An arginine sits partway along a helix of our target, with more arginines around it and a patch of leucine, proline and methionine next door. It suits that border, since its long hydrocarbon stem can lie against a greasy side chain while its charged tip takes a polar partner. The target is a 4-vinyl reductase 4VR domain-containing protein from an Acidobacteriota bacterium.

Here is its sequence: MSDLRIGRFLVAGLHQAIAELLPDRLEFYESWLSVTGLREGTIGIAPLMAALSFLRMEGEMYSRVTTRAGEYAAEWTVNGLPSLQKRLIVALPVRMRARLALRTVRQLVNATYSESRAIVRLHKDASASVDLRGSPFCRVRDASPRPLCDFYAAAIARVLQRFHVPADLHVDSCRAASRGEGCLLSVMVRVLPEGEPAPAP

And here is our starting design, a minibinder of 77 residues: MSLKGITALVLAVIDLLVKMLEDDDDDEQIVEDFKGYIRMLAKKYQPGMSEKEINAYTKKHGDKLAKRIAEKRAANQ

In silico complex, binder last:
């Protein structure tokens, strides 16, 4: 139960991003994201929520830190995939790569928190929607003036980048900023004409 | 790339697509995209194949993927 509630990439990503972007504040945040707790996998939802509530008070740094943490989580997720699987995916046409990249996104979201889920739909016009449910980042008492799902937006963008899927990502709505059960993101995959070379890695 | 090499790659892609299949995926679109990929491989690496031969090759492996997907769906019910 406890080791399945908060995934190590979420909390380690936050800790690493804080160390990188808010080093003067790291010792303060280690009150909840302790090095021992990170090593042993014992960081639960209560200390995470405390850390996030203080992080939201850091102004613009909330977005920068959670974005960077999402990038770390995505890199670690993709790095953990079998090399043959990654090579095979990257060799596929862009629409097929997008589908498999979005599958990897679903796996990432499921692994970050036991209550979080991604409902992913890839449409025929190469647009996709990602409906994020149960995000700990969006559990706020009071409505936020802006979306708070930068962690997952960045993770999704980085996974797509790692599989060479050119796409535009937009946060359409967020539970923290409006009524609703989750955060809705749209992904517009750029489908190139047949015969165009894939971007270099 | 030989036809044997292309077929080995095609079978690996089938295995990958079935492994990563999700409950809410559009099975027909997956098969259609895959058939387009096979057709591109055949045209690029087997220039001696006629259009008729390419269509038969594409149908053969497309049907194989469709069957594997249907079998996975049935097993999960």
């Amino acid at each position: 139960m406890s080791d399945l509630r908060i995934g190590r990439f979420l909390v380690a990503g936050l800790h690493q991003a804080i160390a990188e972007l808010l080093p003067d504040r790291l010792e303060f945040y280690e009150s909840w994201l302790s090095v021992t707790g990170l090593r042993e996998g014992t960081i639960g939802i209560a200390p995470l929520m405390a850390a996030l509530s203080f992080l939201r008070m850091e102004g613009e740094m909330y977005s920068r830190v959670t974005t960077r943490a999402g990038e770390y989580a995505a890199e670690w997720t993709v790095n953990g995939l079998p090399s043959l699987q990654k090579r095979l995916i990257v060799a596929l046409p862009v629409r097929m790569r997008a589908r498999l990249a979005l599958r990897t996104v679903r796996q990432l979201v499921n692994a970050t928190y036991s209550e979080s889920r991604a409902i992913v739909r890839l449409h025929k016009d190469a647009s996709a929607s990602v409906d994020l449910r149960g995000s700990p980042f969006c559990r706020v008492r009071d409505a936020s003036p802006r979306p708070l799902c930068d962690f997952y937006a960045a993770a999704i963008a980085r996974v797509l980048q790692r599989f060479h899927v050119p796409a535009d990502l937009h946060v359409d709505s967020c539970r923290a900023a409006s009524r609703g059960e989750g955060c809705l993101l749209s992904v517009m995959v750029r489908v190139l004409p047949e015969g165009e070379p894939a971007p270099a890695p | 790339m030989s036809l044997k090499g292309i077929t080995a790659l095609v079978l690996a892609v089938i295995d990958l697509l079935v492994k990563m299949l999700e409950d809410d995926d559009d099975d027909e679109q997956i098969v259609e995209d895959f058939k387009g990929y096979i057709r591109m491989l055949a045209k690029k690496y087997q220039p001696g194949m006629s259009e008729k031969e390419i269509n038969a090759y594409t149908k053969k492996h497309g049907d194989k993927l469709a069957k594997r997907i249907a079998e996975k769906r049935a097993a999960n019910q």

All the structures and binding effects we discuss are computed rather than measured, so they may be mistaken.

That arginine is the target's Arg99, and its companions are Arg95, Arg103 and Arg106. The target's hydrophobic patch includes Leu88, Leu92, Pro93, Met96 and Leu100. The binder meets this surface with its first two helices and the acidic loop between them. We build each candidate on the running best, and keep its mutations only if predicted binding improves.

We begin with Leu16Val, which, judged against the running best, confers diminished predicted binding. From the binder's first helix, leucine rests against the target's Gln85, Leu88 and Leu100. Valine keeps Gln85 and Leu88 and picks up the neighbouring Ile89, but no longer reaches Leu100. Both side chains are hydrophobic, so the difference probably lies in reach, or in valine's poorer fit to a helix.

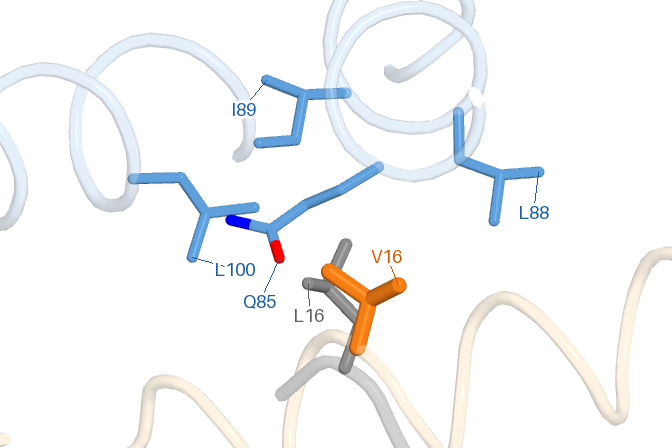
Leu16Val is shown with the old side chain in gray, the new in orange, and the target's Gln85, Leu88, Ile89 and Leu100 in blue. Here and below, any dashes link polar atoms that lie close in one sampled model; the discussion ignores those that don't recur across predictions.

One would expect the Met20Gln variant to bind about as tightly as the running best. A turn further along the same helix, methionine lies against the target's Leu100 and Arg103. Glutamine still touches Leu100, has a backbone hydrogen bond with Arg103 and bonds to the target's Gln107, while the binder's Lys19 loses its hydrogen bond to the target's Gln85. It looks like an even trade, and methionine stays.

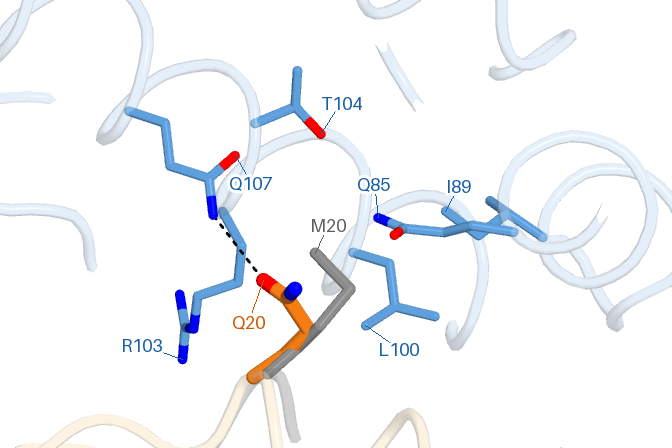
Met20Gln appears among the target's Gln85, Ile89, Leu100, Arg103, Thr104 and Gln107.

For Phe34Val, the prediction reads affinity-reducing. This second-helix position only grazes the target's Met96, with either side chain. But elsewhere the binder's Leu17 comes away from Met96, and its Lys19 from the target's Gln85. My inference is that the ring supports the binder's own helices, holding other residues where they can make contact.

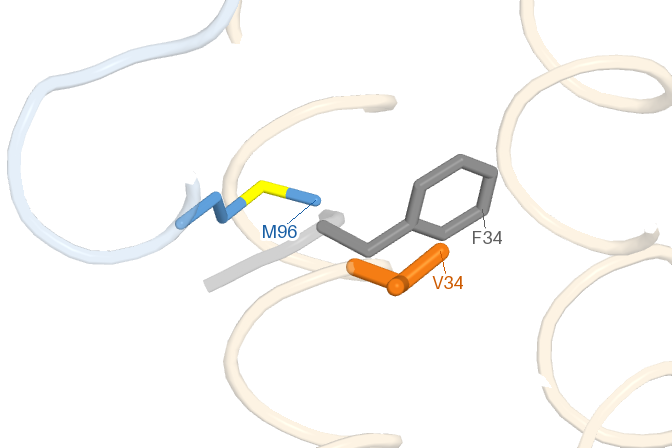
Phe34Val is seen beside the target's Met96.

Asp25Ser renders the binder more potent in its modelled binding. That may surprise you, because this loop aspartate forms a salt bridge with the target's Arg99, and serine makes no lasting contact at all. The binder's Leu16 does gain the target's Ile89. Perhaps a loop crowded with acids settles more easily after losing one, though the contacts alone don't establish that. This candidate becomes the running best.

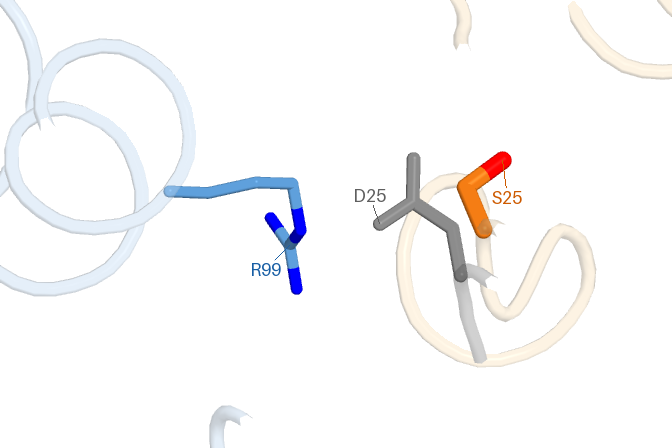
Asp25Ser is shown with the target's Arg99.

If we make Tyr37Val+Met40Arg, the binder is predicted to bind far worse. Both positions are in the second helix, where tyrosine covers the target's Leu92, Pro93 and Met96, and methionine has no regular partner on the target. The variant cannot be placed reliably, so we have no new contacts to read. Losing the ring is a plausible cause, as is bringing a positive charge toward an arginine-rich site, and this candidate cannot separate them.

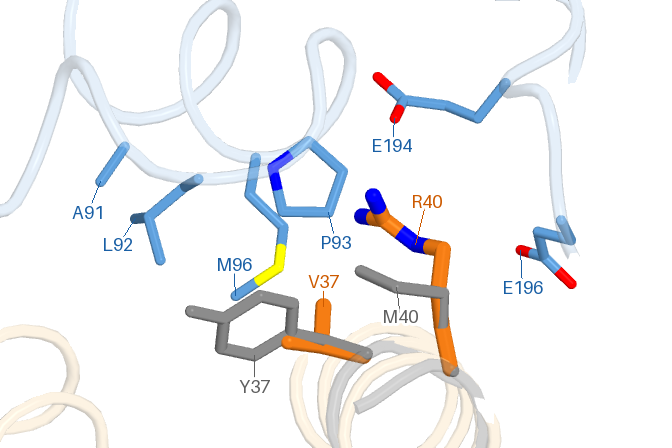
Tyr37Val+Met40Arg is laid onto the earlier design's pose, near target residues including Leu92, Pro93 and Met96.

Judged against the running best, Ser25Glu confers essentially no change in predicted binding. The loop gets its negative charge back, but glutamate, like serine, finds no steady partner. The binder's Phe34 settles against the target's Met96, while its Leu16 leaves the target's Ile89 and its Asp24 loses a salt bridge to the target's Arg106. We stay with serine.

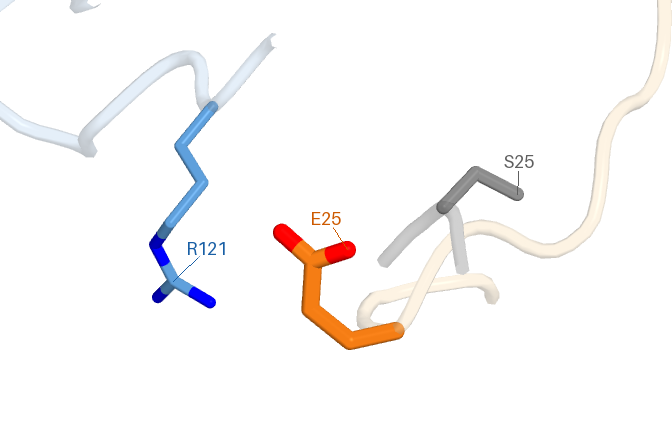
Ser25Glu is shown near the target's Arg121, with the old binder laid onto the new pose.

We would expect Leu17Gln to hold the target about as tightly as the running best does. This first-helix leucine sits against the target's Met96 and Leu100, whereas glutamine only brushes those residues and Arg99. The binder's Asp33 and Phe34 gain packing on the target, and its Leu16 and Glu22 lose some. Those shifts may cancel out, and leucine remains in the running best.

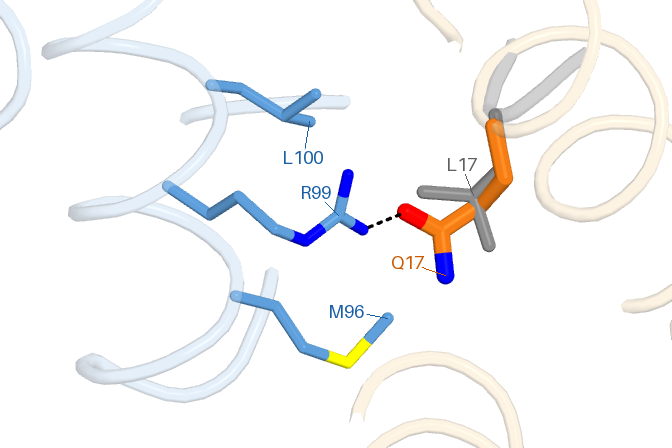
Leu17Gln faces the target's Met96, Arg99 and Leu100.

For Asp24Phe, the computed verdict is strongly affinity-reducing. The loop gives up its salt bridge to the target's Arg106, and the new ring lies against the target's Arg99, Val120 and Leu122. The binder's Asp26 picks up a salt bridge to Arg99, but its Lys19 and Met20 lose their hydrogen bonds to the target's Gln85 and Arg103. Apparently the fresh contacts do not pay for the polar ones they displace.

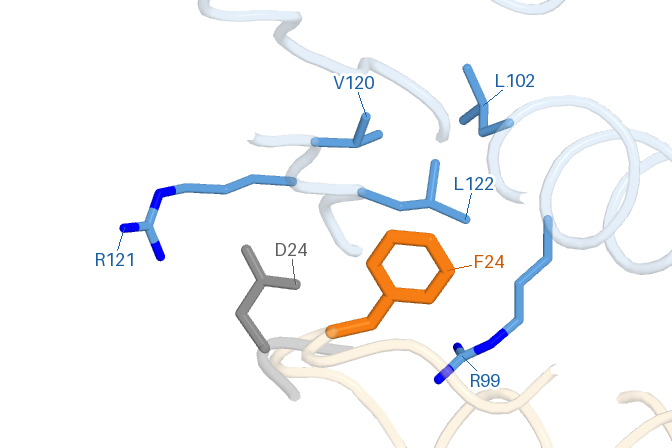
Asp24Phe is shown with the target's Arg99, Leu102, Val120, Arg121 and Leu122, the old binder laid onto the new pose.

With Asp24Tyr+Pro47Ile, the binder becomes much less potent in its predicted binding. The salt bridge to the target's Arg106 goes again, as does the bond from the binder's Lys19, and tyrosine finds nothing steady to hold. Binder position 47, in another loop, has no lasting target contact before or after. Removing its proline could affect the fold, so the blame may be shared, but the result agrees with a preference for aspartate at 24.

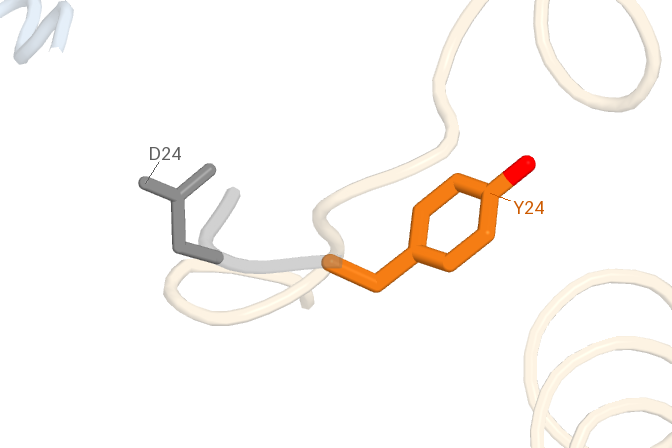
Asp24Tyr is shown with the old binder laid onto the new pose and no target residue close enough to draw.

If Tyr37Glu is made, we expect the binder to bind far worse. Here the tyrosine changes alone, and the candidate has no dependable position on the target. You might think an acid would be welcome among so many arginines, but this position faces the target's Leu92, Pro93 and Met96. A broad ring can shield that surface from water, whereas a carboxylate is presumably costly to bury there.

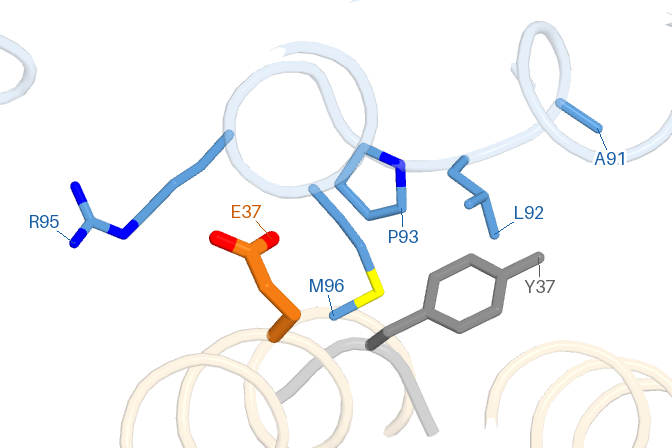
Tyr37Glu appears with the target's Ala91, Leu92, Pro93, Arg95 and Met96.

Set against the running best, Asp33Asn+Pro47Ser confers greatly diminished predicted binding. In the running best, this second-helix aspartate forms salt bridges with the target's Arg95 and Arg99. Asparagine, similar in shape but uncharged, merely skims the target's Arg95 and Met96. Binder position 47 still has no steady contact. The lost charge is a likely explanation, although I cannot exclude an effect of replacing the proline.

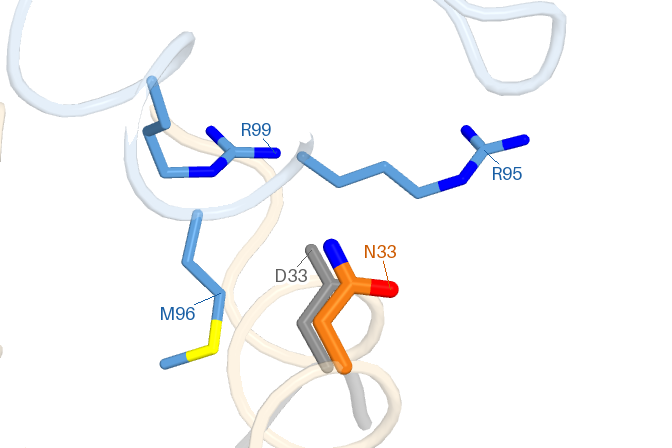
Asp33Asn is shown beside the target's Arg95, Met96 and Arg99.

One would expect Glu22Gly+Ser25Glu to bind more tightly than the running best. The binder's Glu22 lies along the target's Arg103 and Arg106, pairing with the charge of the latter, and glycine keeps only a faint touch on Arg103. The binder's Glu25, however, now forms a salt bridge with the target's Arg99. Remember that Ser25Glu alone makes no predicted difference. Glycine may let the loop bend so that this glutamate can reach, though we haven't seen the glycine by itself. We carry both mutations forward.

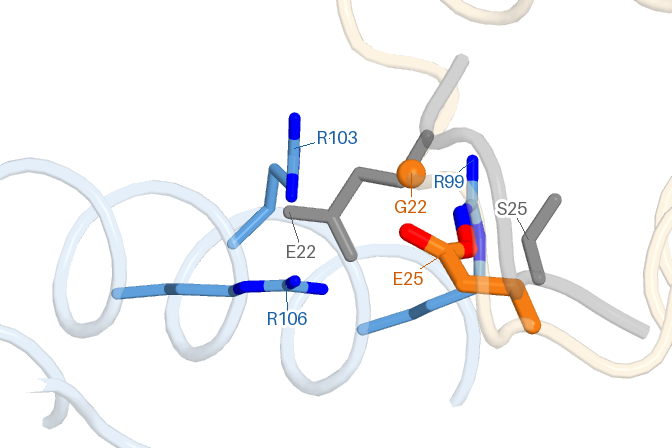
Glu22Gly+Ser25Glu is shown with the target's Arg99, Arg103 and Arg106.

For Leu17Gln on this new background, the prediction reads affinity-enhancing. Leucine's packing against the target's Met96 and Leu100 gives way to hydrogen bonding with Arg99, including through the backbone. In the binder's loop, Asp24 adds a salt bridge to the target's Arg103, and Glu25 settles against Arg99. The same mutation is neutral on the earlier background, so the altered loop seems to give glutamine a partner it otherwise lacks. Gln17 joins the running best.

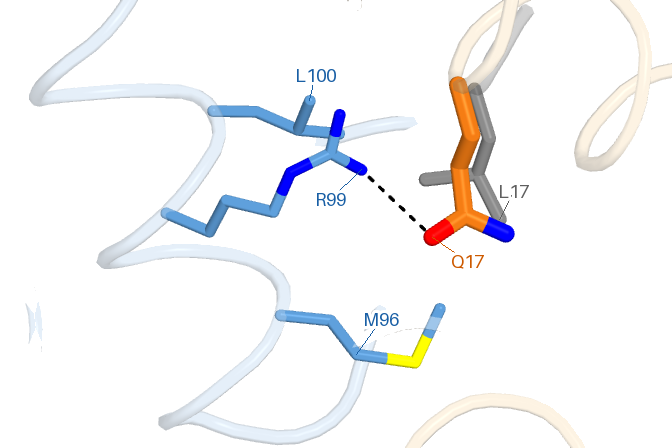
Leu17Gln is seen with the target's Met96, Arg99 and Leu100.

Ile30Met+Tyr37Asp leaves the binder less potent in its modelled binding. In the second helix, isoleucine rests on the target's Arg99, while methionine scarcely reaches the target's Arg103. Aspartate keeps contact with the target's Met96 and pairs with Arg99, but abandons Leu92 and Pro93. The whole binder shifts, and its Gln17 loses the bonding to Arg99. Either mutation could contribute, and the new salt bridge is apparently too little compensation.

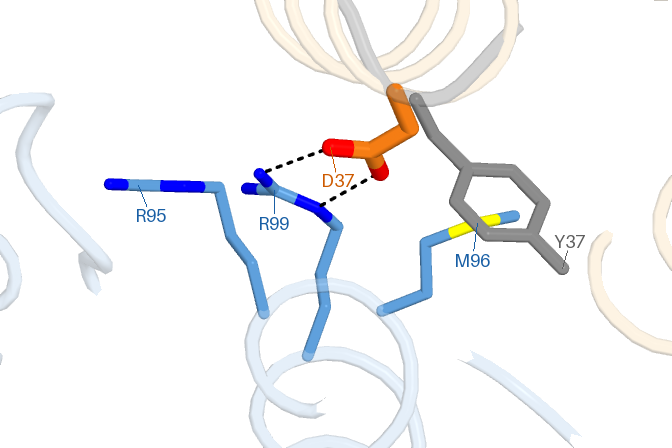
Tyr37Asp is shown with the target's Arg95, Met96 and Arg99, the old binder laid onto the new pose.

If we make Gly36Ser, the binder is predicted to bind about equally well. Neither residue at this second-helix position holds on to the target. The binder's Gln29 and Asp33 gain packing against the target's Arg95, with no evident benefit, so we keep glycine.

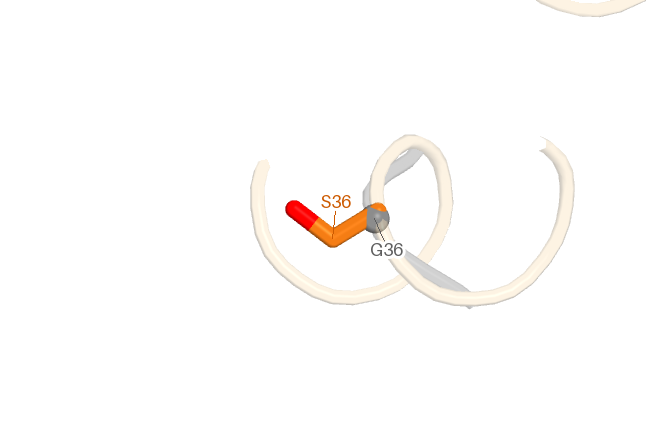
Gly36Ser is shown with no target residue near enough to draw.

Judged against the running best, Ile30Lys confers weaker predicted binding. Lysine lies against the target's Arg99 just as isoleucine does, but it brings a positive charge along. The binder's Gln17 and Glu25 lose their polar bonds to that arginine, although its Asp33 gains a salt bridge there. I read this as a like charge unsettling the network around Arg99.

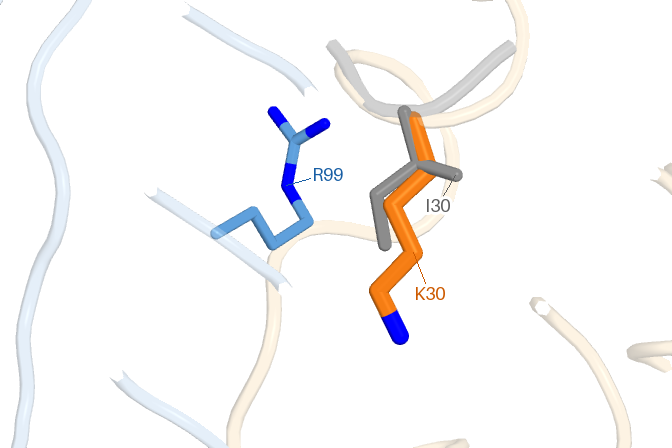
Ile30Lys appears next to the target's Arg99.

We would expect Leu16Ala+Glu25Met to bind far more weakly than the running best. The leucine it removes touches the target's Gln85, Leu88 and Leu100, and the glutamate forms salt bridges with the target's Arg99 and Arg103. No trustworthy arrangement of the complex emerges. A hydrophobic contact and a charged one go together, so we cannot apportion the loss.

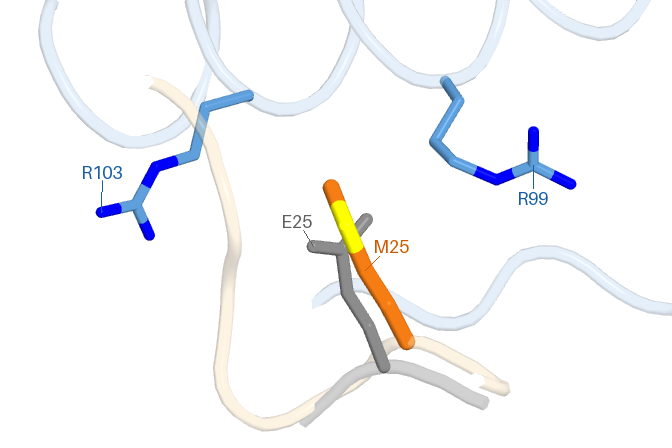
Glu25Met is shown with the target's Arg99 and Arg103.

For Glu32Ala, the computed verdict is affinity-neutral. This second-helix glutamate only brushes the target's Lys124, and alanine makes no steady contact. An acid at the rim seems to contribute little, even with a lysine nearby, and the running best is unchanged.

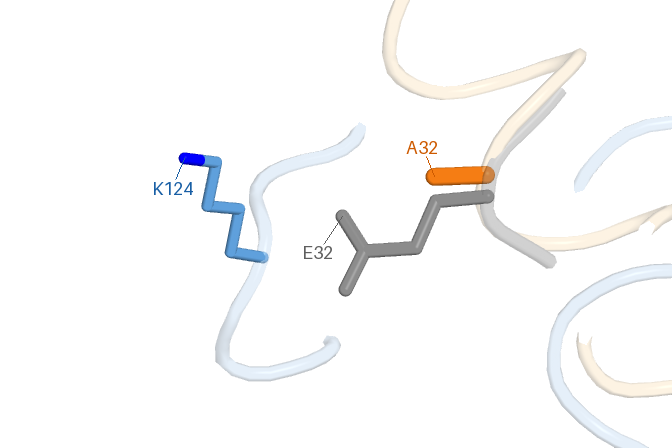
Glu32Ala is seen near the target's Lys124.

Our best design overall therefore carries Leu17Gln+Glu22Gly+Asp25Glu, with position 25 arriving by way of serine. It is predicted to bind far better than the starting design, and its interface is modelled with confidence.

Here is its sequence: MSLKGITALVLAVIDLQVKMLGDDEDDEQIVEDFKGYIRMLAKKYQPGMSEKEINAYTKKHGDKLAKRIAEKRAANQ

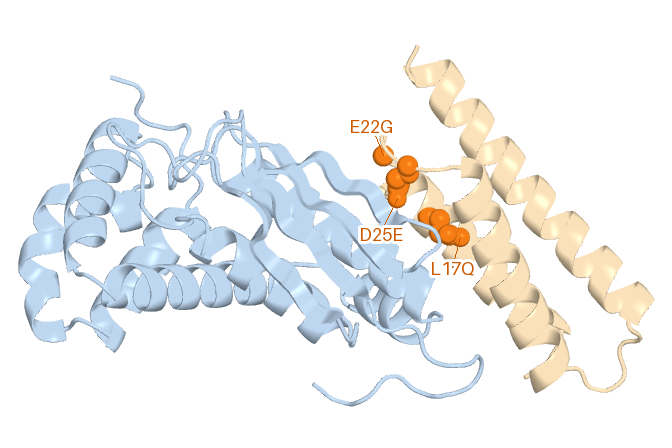
The whole final complex has the target in pale blue, the binder in pale orange, and the side chains that differ from the start as orange spheres.

So what does this target want? Over its hydrophobic patch, the predictions favor side chains large enough to cover the surface. That means the binder's Tyr37 on the target's Leu92, Pro93 and Met96, and the binder's Leu16 reaching from the target's Leu88 to Leu100. The binder's Val13 and Met20 add packing, its Lys19 bonds to the target's Gln85, and its Phe34 probably supports the interface from behind.

Along the target's arginines, the predictions favor well-placed acids on the binder: Asp24 for Arg103 and Arg106, Glu25 for Arg99 and Arg103, and Asp33 for Arg95. Placement seems to matter more than total charge, since Glu25 finds its partners only with glycine at 22. With that loop in place, the target's Arg99 is best served by hydrogen bonds from the binder's Gln17 and uncharged packing from its Ile30.

The predictions disfavor shrinking binder positions 16 or 34, putting an aromatic ring at 24 or a positive charge at 30, and trading the ring at 37 for an acid. Less certainly, they also argue against removing the charge at 33.